Side-chain changes in a minibinder against a Solitalea DUF4442 protein

The surface this binder covers is a helical patch near the N-terminus of a DUF4442 domain-containing protein from Solitalea. Leucine, methionine and valine side chains give it a greasy middle, bordered by amides, a lysine and an arginine. All structures and effects on binding described here come from calculation rather than experiment.

Target sequence: MKQLNNLINKAKGSPFNLWMLNQVLWRAIPFNSPHRFKITTVTDENVVITMPYIRRNLNHIKGLHACGLATLCEYTCGMQLMNVLGAANYRIIMKDLHMDYHFQGKTDVSVDFRFTPQDAAQINTELESTDAVFKTFKLPVFDSQKNHICTATVNWQIKKWDKVKTKI

Starting 65-residue binder: NEELMRRLLRKFLALAAIVDPAMEEEDPEKAALTPEQRDELNEIMVEIIFMIVELQDEDEQERNQ

In silico complex, binder last:
């Protein structure tokens, strides 16, 4: 996990390292690899991930598959949380995912998810008074013509690793 | 740094050992990688990427001296 966070940091300033980050993540997450979800931007404050309009991502009526869109949103949210929180200090587990579908996706689509160091600082403050924090995020998905095709509502459980016990 | 480059070369050779037999096979069914070969290929490629990152870190340290 430290190696992955190091590469994420290098990807913020280098197209080559961003390309390498995508290569690693496609291989580390086999479920996502065939769908070619691509990180196009990663910063300290946001991540942008695209889902291409390709045959492998289509349903039977040539729209982007609903579950592919859900996976894109889960991946985008989790990726930015890991970027800012770091996996070494936090356990982050998706608790639930709700999708609202508005229109068919008929082009490449993208998700821009914002989560910042200030957001992380607020979570750290909340963790002073509780063992776990539950945070809800909304991720709107837009096509290449800026149509709003769906929205994910994702709830995440966030704990520090020192609050997780292993029973003997 | 020379040891890291040797390790990287060994990884490329391991990659070639998996890929070269499949590329030379004309029968598409026999040319396909097995699931085990595909997993090994993916692991080697991830290792190569992280070795490249390690080289970048070493080059940065040398330039800052």
């Amino acid at each position: 996990m430290k190696q992955l966070n190091n590469l994420i940091n290098k990807a913020k300033g280098s197209p080559f390292n961003l390309w390498m980050l995508n290569q690693v993540l496609w291989r580390a997450i086999p479920f996502n690899s065939p769908h070619r979800f691509k990180i196009t931007t990663v910063t300290d404050e946001n991540v942008v991930i695209t889902m291409p309009y390709i045959r492998r991502n289509l349903n039977h009526i040539k729209g982007l598959h609903a579950c592919g869109l859900a996976t894109l949103c889960e991946y985008t949210c989790g990726m930015q949380l890991m970027n800012v929180l770091g996996a070494a200090n936090y356990r982050i587990i998706m608790k639930d995912l709700h999708m609202d579908y508005h229109f068919q996706g008929k082009t490449d689509v993208s998700v821009d998810f914002r989560f910042t160091p200030q957001d992380a600082a607020q979570i750290n403050t909340e963790l002073e008074s509780t063992d776990a924090v539950f945070k809800t995020f909304k991720l709107p998905v837009f096509d290449s013509q800026k149509n709003h095709i769906c929205t994910a509502t994702v709830n995440w459980q966030i704990k520090k690793w020192d609050k997780v016990k292993t029973k003997i | 740094n020379e040891e890291l480059m040797r390790r990287l070369l060994r990884k490329f050779l391991a990659l070639a050992a998996i890929v070269d037999p499949a590329m030379e096979e004309e029968d598409p069914e026999k040319a396909a990688l097995t699931p085990e070969q595909r997993d090994e290929l993916n692991e080697i490629m991830v290792e190569i990427i992280f070795m490249i990152v390690e080289l970048q870190d070493e080059d940065e340290q040398e330039r800052n001296q």

The starting design lays its second helix along this patch. Changes are always in the binder, and each variant is compared with the parent sequence, meaning the best design up to that point.

The first variant changes asparagine 42 to histidine, isoleucine 49 to leucine and aspartate 57 to isoleucine. Asn42 rests against the target's Arg27, Ile49 against its Met20, Gln23 and Val24, and Asp57 hydrogen-bonds to its Asn6 and pairs with its Lys10. Predicted affinity is much lower, and the binder has no reliable placement. Isoleucine cannot make the polar bonds of Asp57, which may contribute.

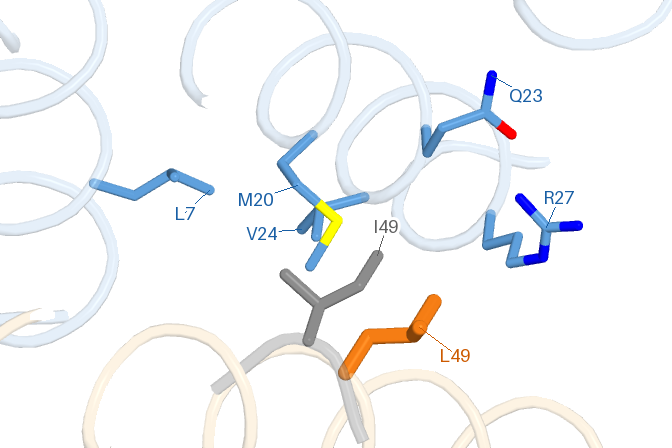
Isoleucine 49 to leucine near target Met20, Gln23 and Val24, with the old side chain gray, the new one orange and target residues blue. Here and below, any dashes link polar atoms that lie close in one sampled model; the text goes by what most predictions agree on, which may be fewer bonds.

Next comes phenylalanine 50 to valine alone. The ring lies against the target's Gln3, Leu4, Leu7 and Val24. The calculation strongly disfavors this variant and yields no trustworthy complex. Valine is hydrophobic too, but probably far too small to bridge those residues.

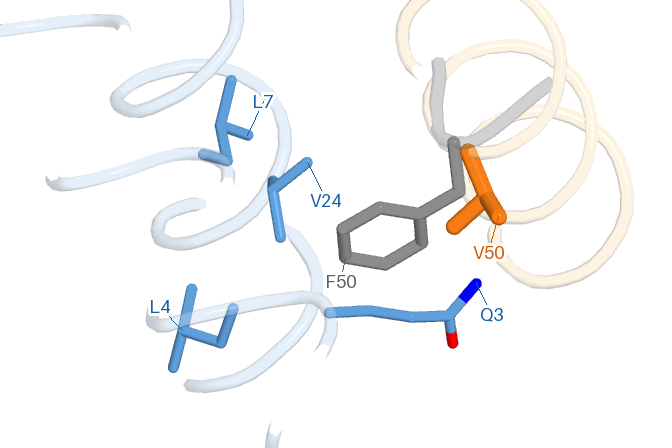
Phenylalanine 50 to valine, overlaid on the parent's pose, with target Gln3, Leu4, Leu7 and Val24.

Another variant combines valine 46 to isoleucine, isoleucine 49 to proline and valine 53 to isoleucine. On the target, Val46 touches Val24 and Arg27, Ile49 covers the Met20 area, and Val53 meets Lys10. It underperforms badly in silico, with no settled pose. Proline is the natural suspect because it interrupts a helix's backbone hydrogen bonding, though it is not tested alone.

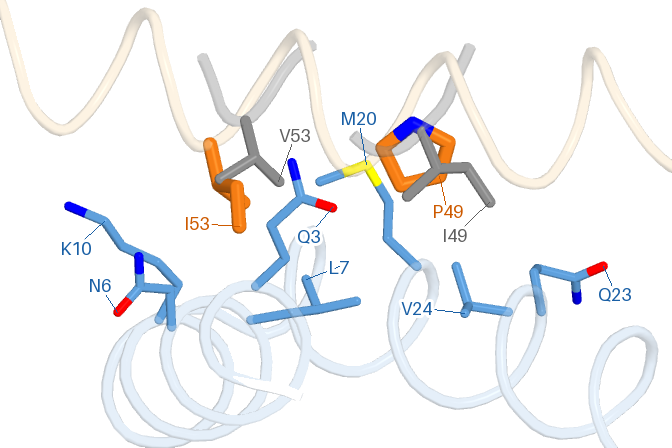
Valine 53 to isoleucine and isoleucine 49 to proline, near target Lys10, Met20 and Val24.

Aspartate 57 to glutamate keeps the charge that faces the target's Asn6 and Lys10 but lengthens the side chain. Predicted affinity is lower, and the docking is uncertain. The extra methylene may carry the carboxylate past the spot where it can serve both partners.

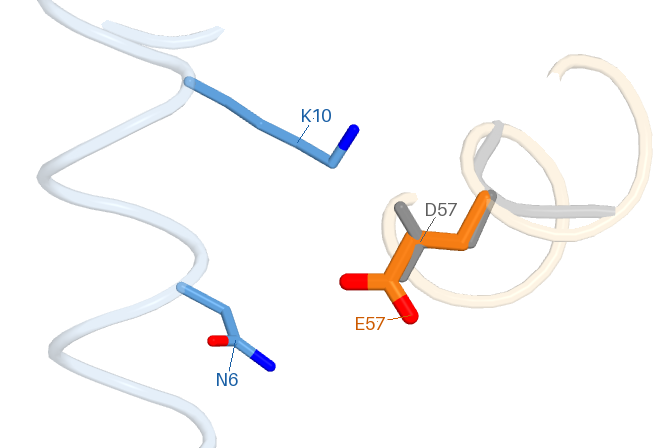
Aspartate 57 to glutamate beside target Asn6 and Lys10.

Phenylalanine 50 to methionine comes with isoleucine 52 to valine and glutamate 60 to alanine. Phe50 covers the target's Leu4 and Leu7, Ile52 touches its Met20, and Glu60 forms a salt bridge with its Lys10. The set is heavily disfavored by the calculation, and no dependable pose emerges. Losing a ring, some bulk and a charge could each matter.

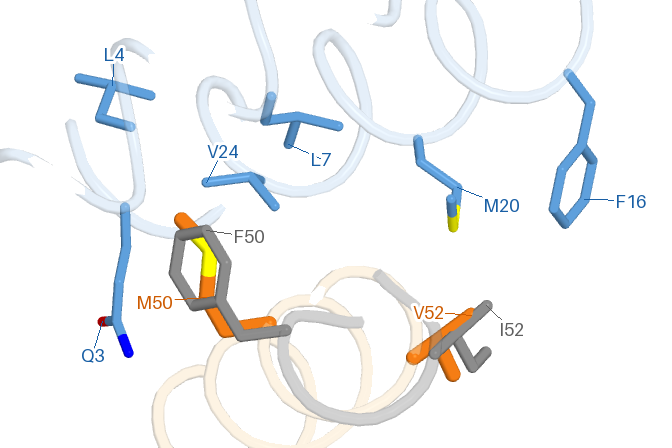
Phenylalanine 50 to methionine and isoleucine 52 to valine, near target Leu4, Leu7, Met20 and Val24.

Isoleucine 52 to methionine alters only the residue that leans on the target's Met20 from that position. This one underperforms in silico and cannot be placed with confidence. A compact, branched side chain may fit here better than a long, flexible one.

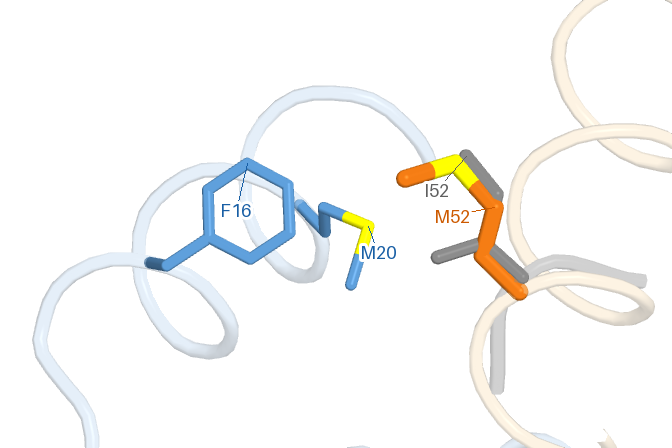
Isoleucine 52 to methionine near target Phe16 and Met20.

The next set is isoleucine 49 to valine, phenylalanine 50 to leucine and glutamine 56 to methionine. The first two old residues flank the target's Val24, while Gln56 hydrogen-bonds to its Asn17. Predicted affinity falls sharply, leaving the arrangement unresolved. The hydrophobic center shrinks and an amide disappears, so the cause cannot be singled out.

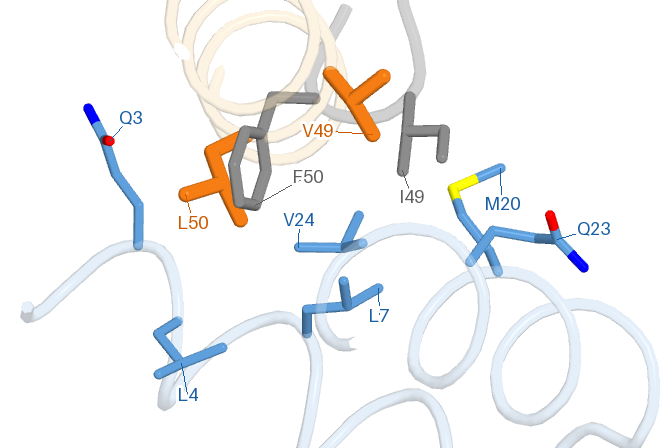
Phenylalanine 50 to leucine and isoleucine 49 to valine, near target Leu7, Met20, Gln23 and Val24.

Glutamine 56 to leucine, by itself, replaces the partner of the target's Asn17 with a hydrocarbon. Predicted affinity is far lower, without a credible pose. Leucine can neither donate nor accept a side-chain hydrogen bond, which suggests that the amide pairing matters.

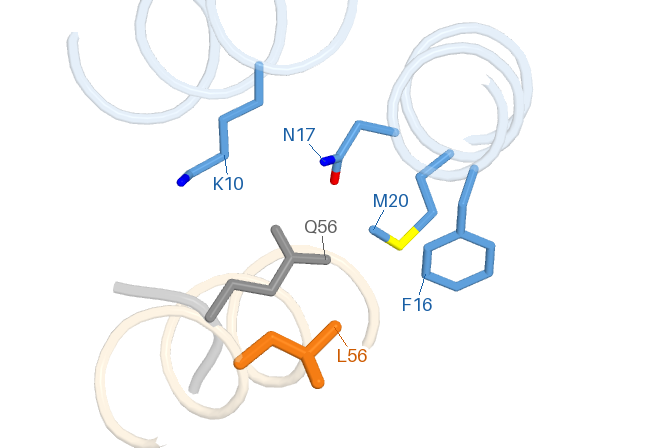
Glutamine 56 to leucine among target Lys10, Phe16, Asn17 and Met20.

Asparagine 42 to tryptophan, phenylalanine 50 to asparagine and glutamine 56 to tryptophan alter the contacts with the target's Arg27, Leu7 area and Asn17, respectively. The calculation disfavors them by a wide margin and finds no firm placement. Putting bulky rings at the polar edges and an amide in the greasy center plausibly mismatches the surface.

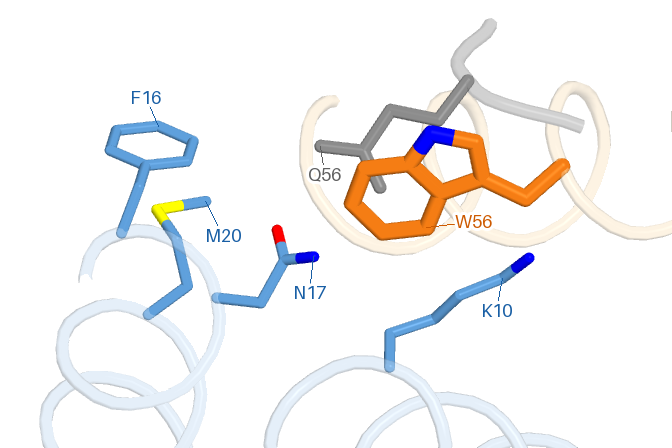
Glutamine 56 to tryptophan near target Lys10, Phe16, Asn17 and Met20.

Asparagine 42 to aspartate, glutamine 56 to aspartate and glutamate 60 to tyrosine involve the partners of the target's Arg27, Asn17 and Lys10. In silico, the variant greatly underperforms, and its pose is unreliable. Aspartate may be too short to reach Asn17, and tyrosine lacks the charge for a salt bridge.

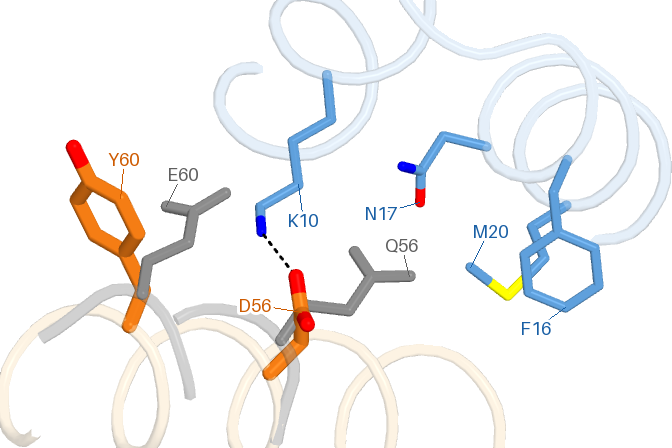
Glutamine 56 to aspartate and glutamate 60 to tyrosine, near target Lys10 and Asn17.

Phenylalanine 50 to isoleucine is joined by isoleucine 52 to valine and aspartate 57 to phenylalanine. The old residues meet the target at the Leu7 area, at Met20, and at Asn6 and Lys10. Predicted affinity drops steeply, with no convincing complex. Reduced packing and lost polar bonds are both possible causes.

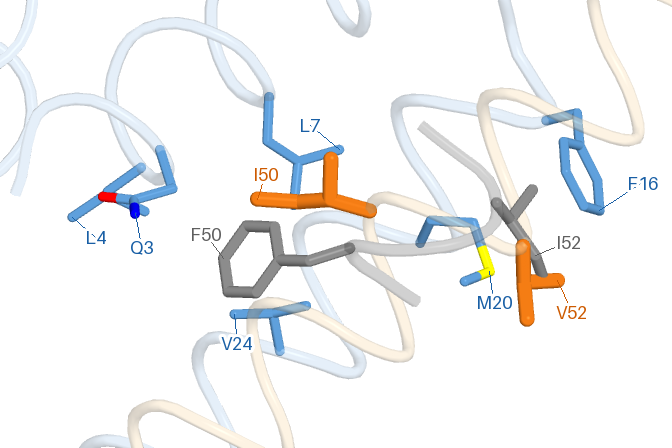
Phenylalanine 50 to isoleucine and isoleucine 52 to valine, near target Leu4, Leu7, Met20 and Val24.

Methionine 45 to valine, phenylalanine 50 to isoleucine and valine 53 to leucine change residues lying on the target's Arg27, Leu7 area and Lys10. They are strongly disfavored by the calculation, again without a clear pose. Losing the Phe50 ring could be enough, so this says little about the other two positions.

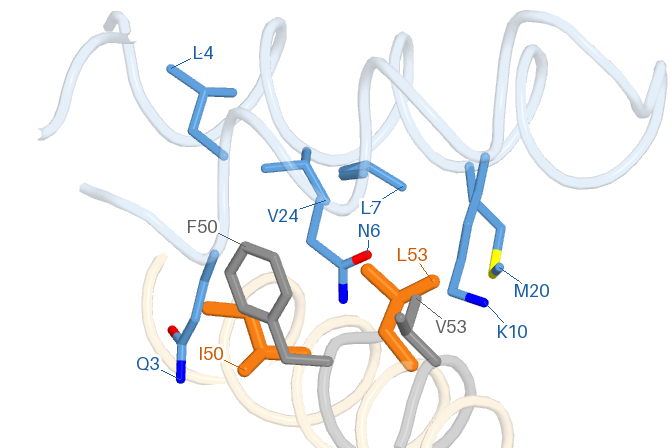
Valine 53 to leucine and phenylalanine 50 to isoleucine, near target Leu4, Leu7, Lys10 and Val24.

Then come glutamate 47 to arginine, isoleucine 49 to leucine and glutamate 58 to isoleucine. Neither glutamate has a lasting target contact, while Ile49 touches the target's Met20, Gln23 and Val24. Predicted affinity is much higher, and this becomes the parent sequence. Leu49 keeps the same partners, and Arg47 and Ile58 make no persistent contact. The gains appear on the binder's first helix, where Leu9 meets the target's Phe16 and Trp19, and Phe12 also meets Trp19. Leucine's preference for helices or the removal of negative charge might settle the fold, but no one change can take the credit. Leu49 was also in the first variant, so it does not guarantee a gain.

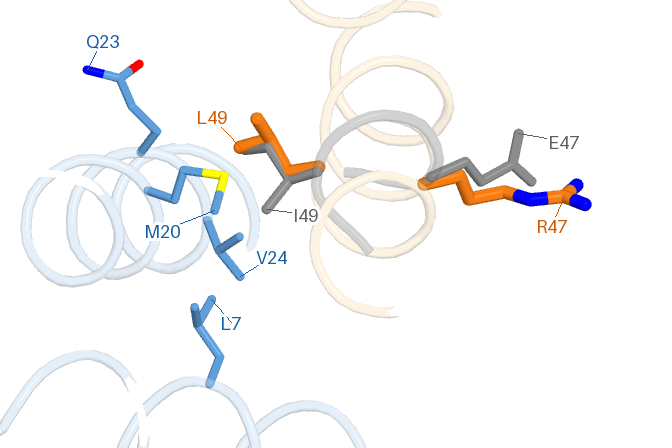
Isoleucine 49 to leucine and glutamate 47 to arginine, with target Leu7, Met20, Gln23 and Val24.

On this parent sequence, the next changes are valine 46 to methionine, phenylalanine 50 to leucine and glutamine 56 to isoleucine. The old residues contact the target's Val24 and Arg27, its Leu7 area, and its Asn17. The variant underperforms severely in silico and has no assured placement. The ring and the amide probably still matter in this background.

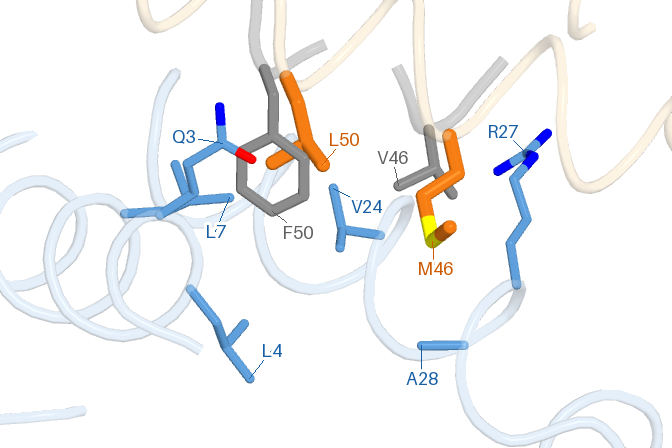
Phenylalanine 50 to leucine and valine 46 to methionine, near target Leu4, Leu7, Val24 and Arg27.

Leucine 33 to isoleucine changes a binder loop residue with no sustained target contact. It is favored by the calculation and joins the parent sequence. Ile33 also stays off the target, yet the binder's Asp20 and Met23 now lie against the target's Trp26, and its Glu24 makes a backbone hydrogen bond with the target's Arg56. The branching may shift the loop and the neighboring helix, although the contacts do not show how.

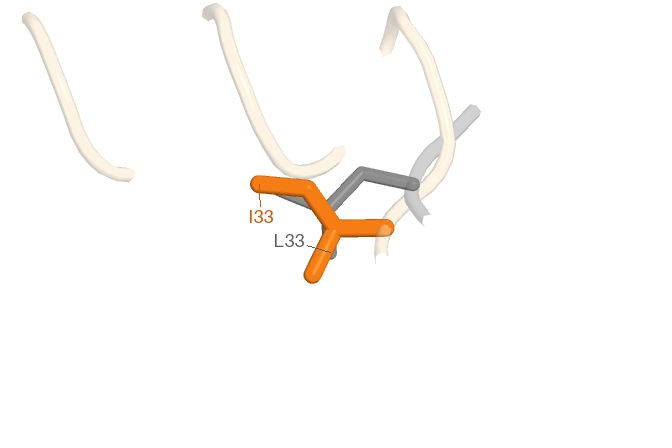
Leucine 33 to isoleucine, with no target residue close enough to draw.

Glutamate 26 to aspartate shortens a loop residue that forms salt bridges with the target's Arg55 and Arg56. Predicted affinity is essentially unchanged, so the parent sequence stays. Asp26 holds only Arg56, suggesting that the bridge to Arg55 adds little.

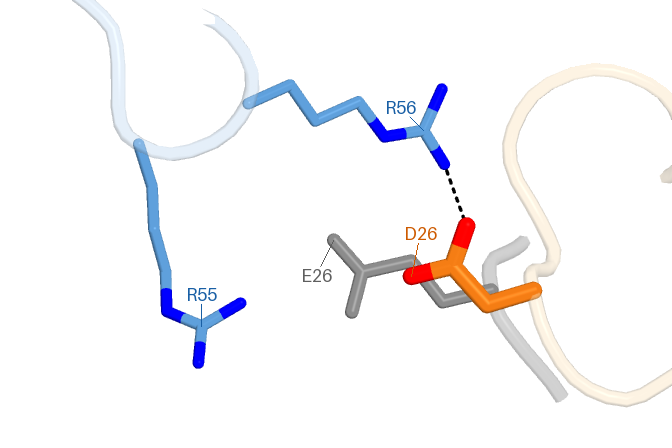
Glutamate 26 to aspartate beside target Arg55 and Arg56.

Asparagine 42 to aspartate, now alone, changes a residue that in this parent both touches and hydrogen-bonds to the target's Arg27. Predicted affinity is far lower. Asp42 still touches Arg27, but the hydrogen bond goes, as do the contacts of the binder's Leu9 and Phe12 with the target's Phe16 and Trp19 patch. An acid beside arginine sounds attractive, yet no salt bridge appears. The neutral amide may help hold the two binder helices in register on the target.

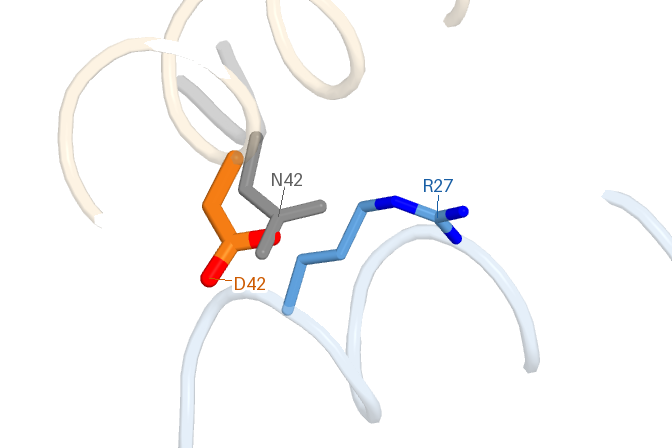
Asparagine 42 to aspartate beside target Arg27.

The best design overall carries leucine 33 to isoleucine, glutamate 47 to arginine, isoleucine 49 to leucine and glutamate 58 to isoleucine. It far outperforms the start in silico and has a confidently modelled interface.

Final sequence: NEELMRRLLRKFLALAAIVDPAMEEEDPEKAAITPEQRDELNEIMVRILFMIVELQDIDEQERNQ

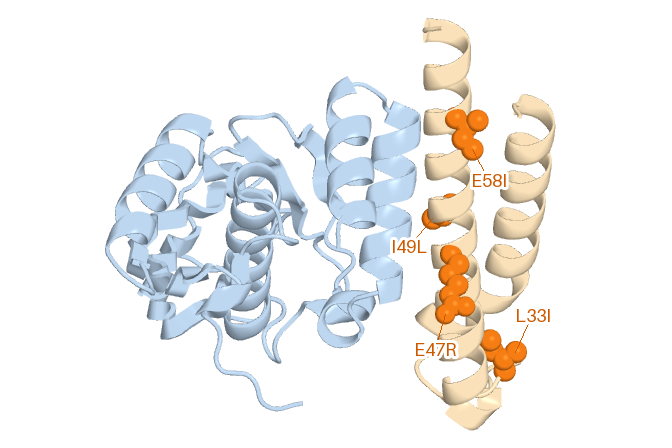
The final complex, with the target pale blue, the binder pale orange and side chains that differ from the start as orange spheres.

For this target, the predictions favor a hydrophobic stripe on the binder's second helix: a large ring at 50 over the target's Leu4, Leu7 and Val24, with Leu49 and Ile52 on its Met20, and Met45, Val46 and Val53 alongside. The edges call for precisely sized polar groups: Asn42 for the target's Arg27, Gln56 for its Asn17, and Asp57 for its Asn6 and Lys10, accompanied by Glu60. The better-scoring designs also bring the first helix onto the target's Phe16, Trp19 and Trp26, and either acid at binder position 26 suits its Arg56. The calculations argue against shrinking Phe50, lengthening Ile52 or Asp57, making position 56 greasy, or putting aspartate at 42.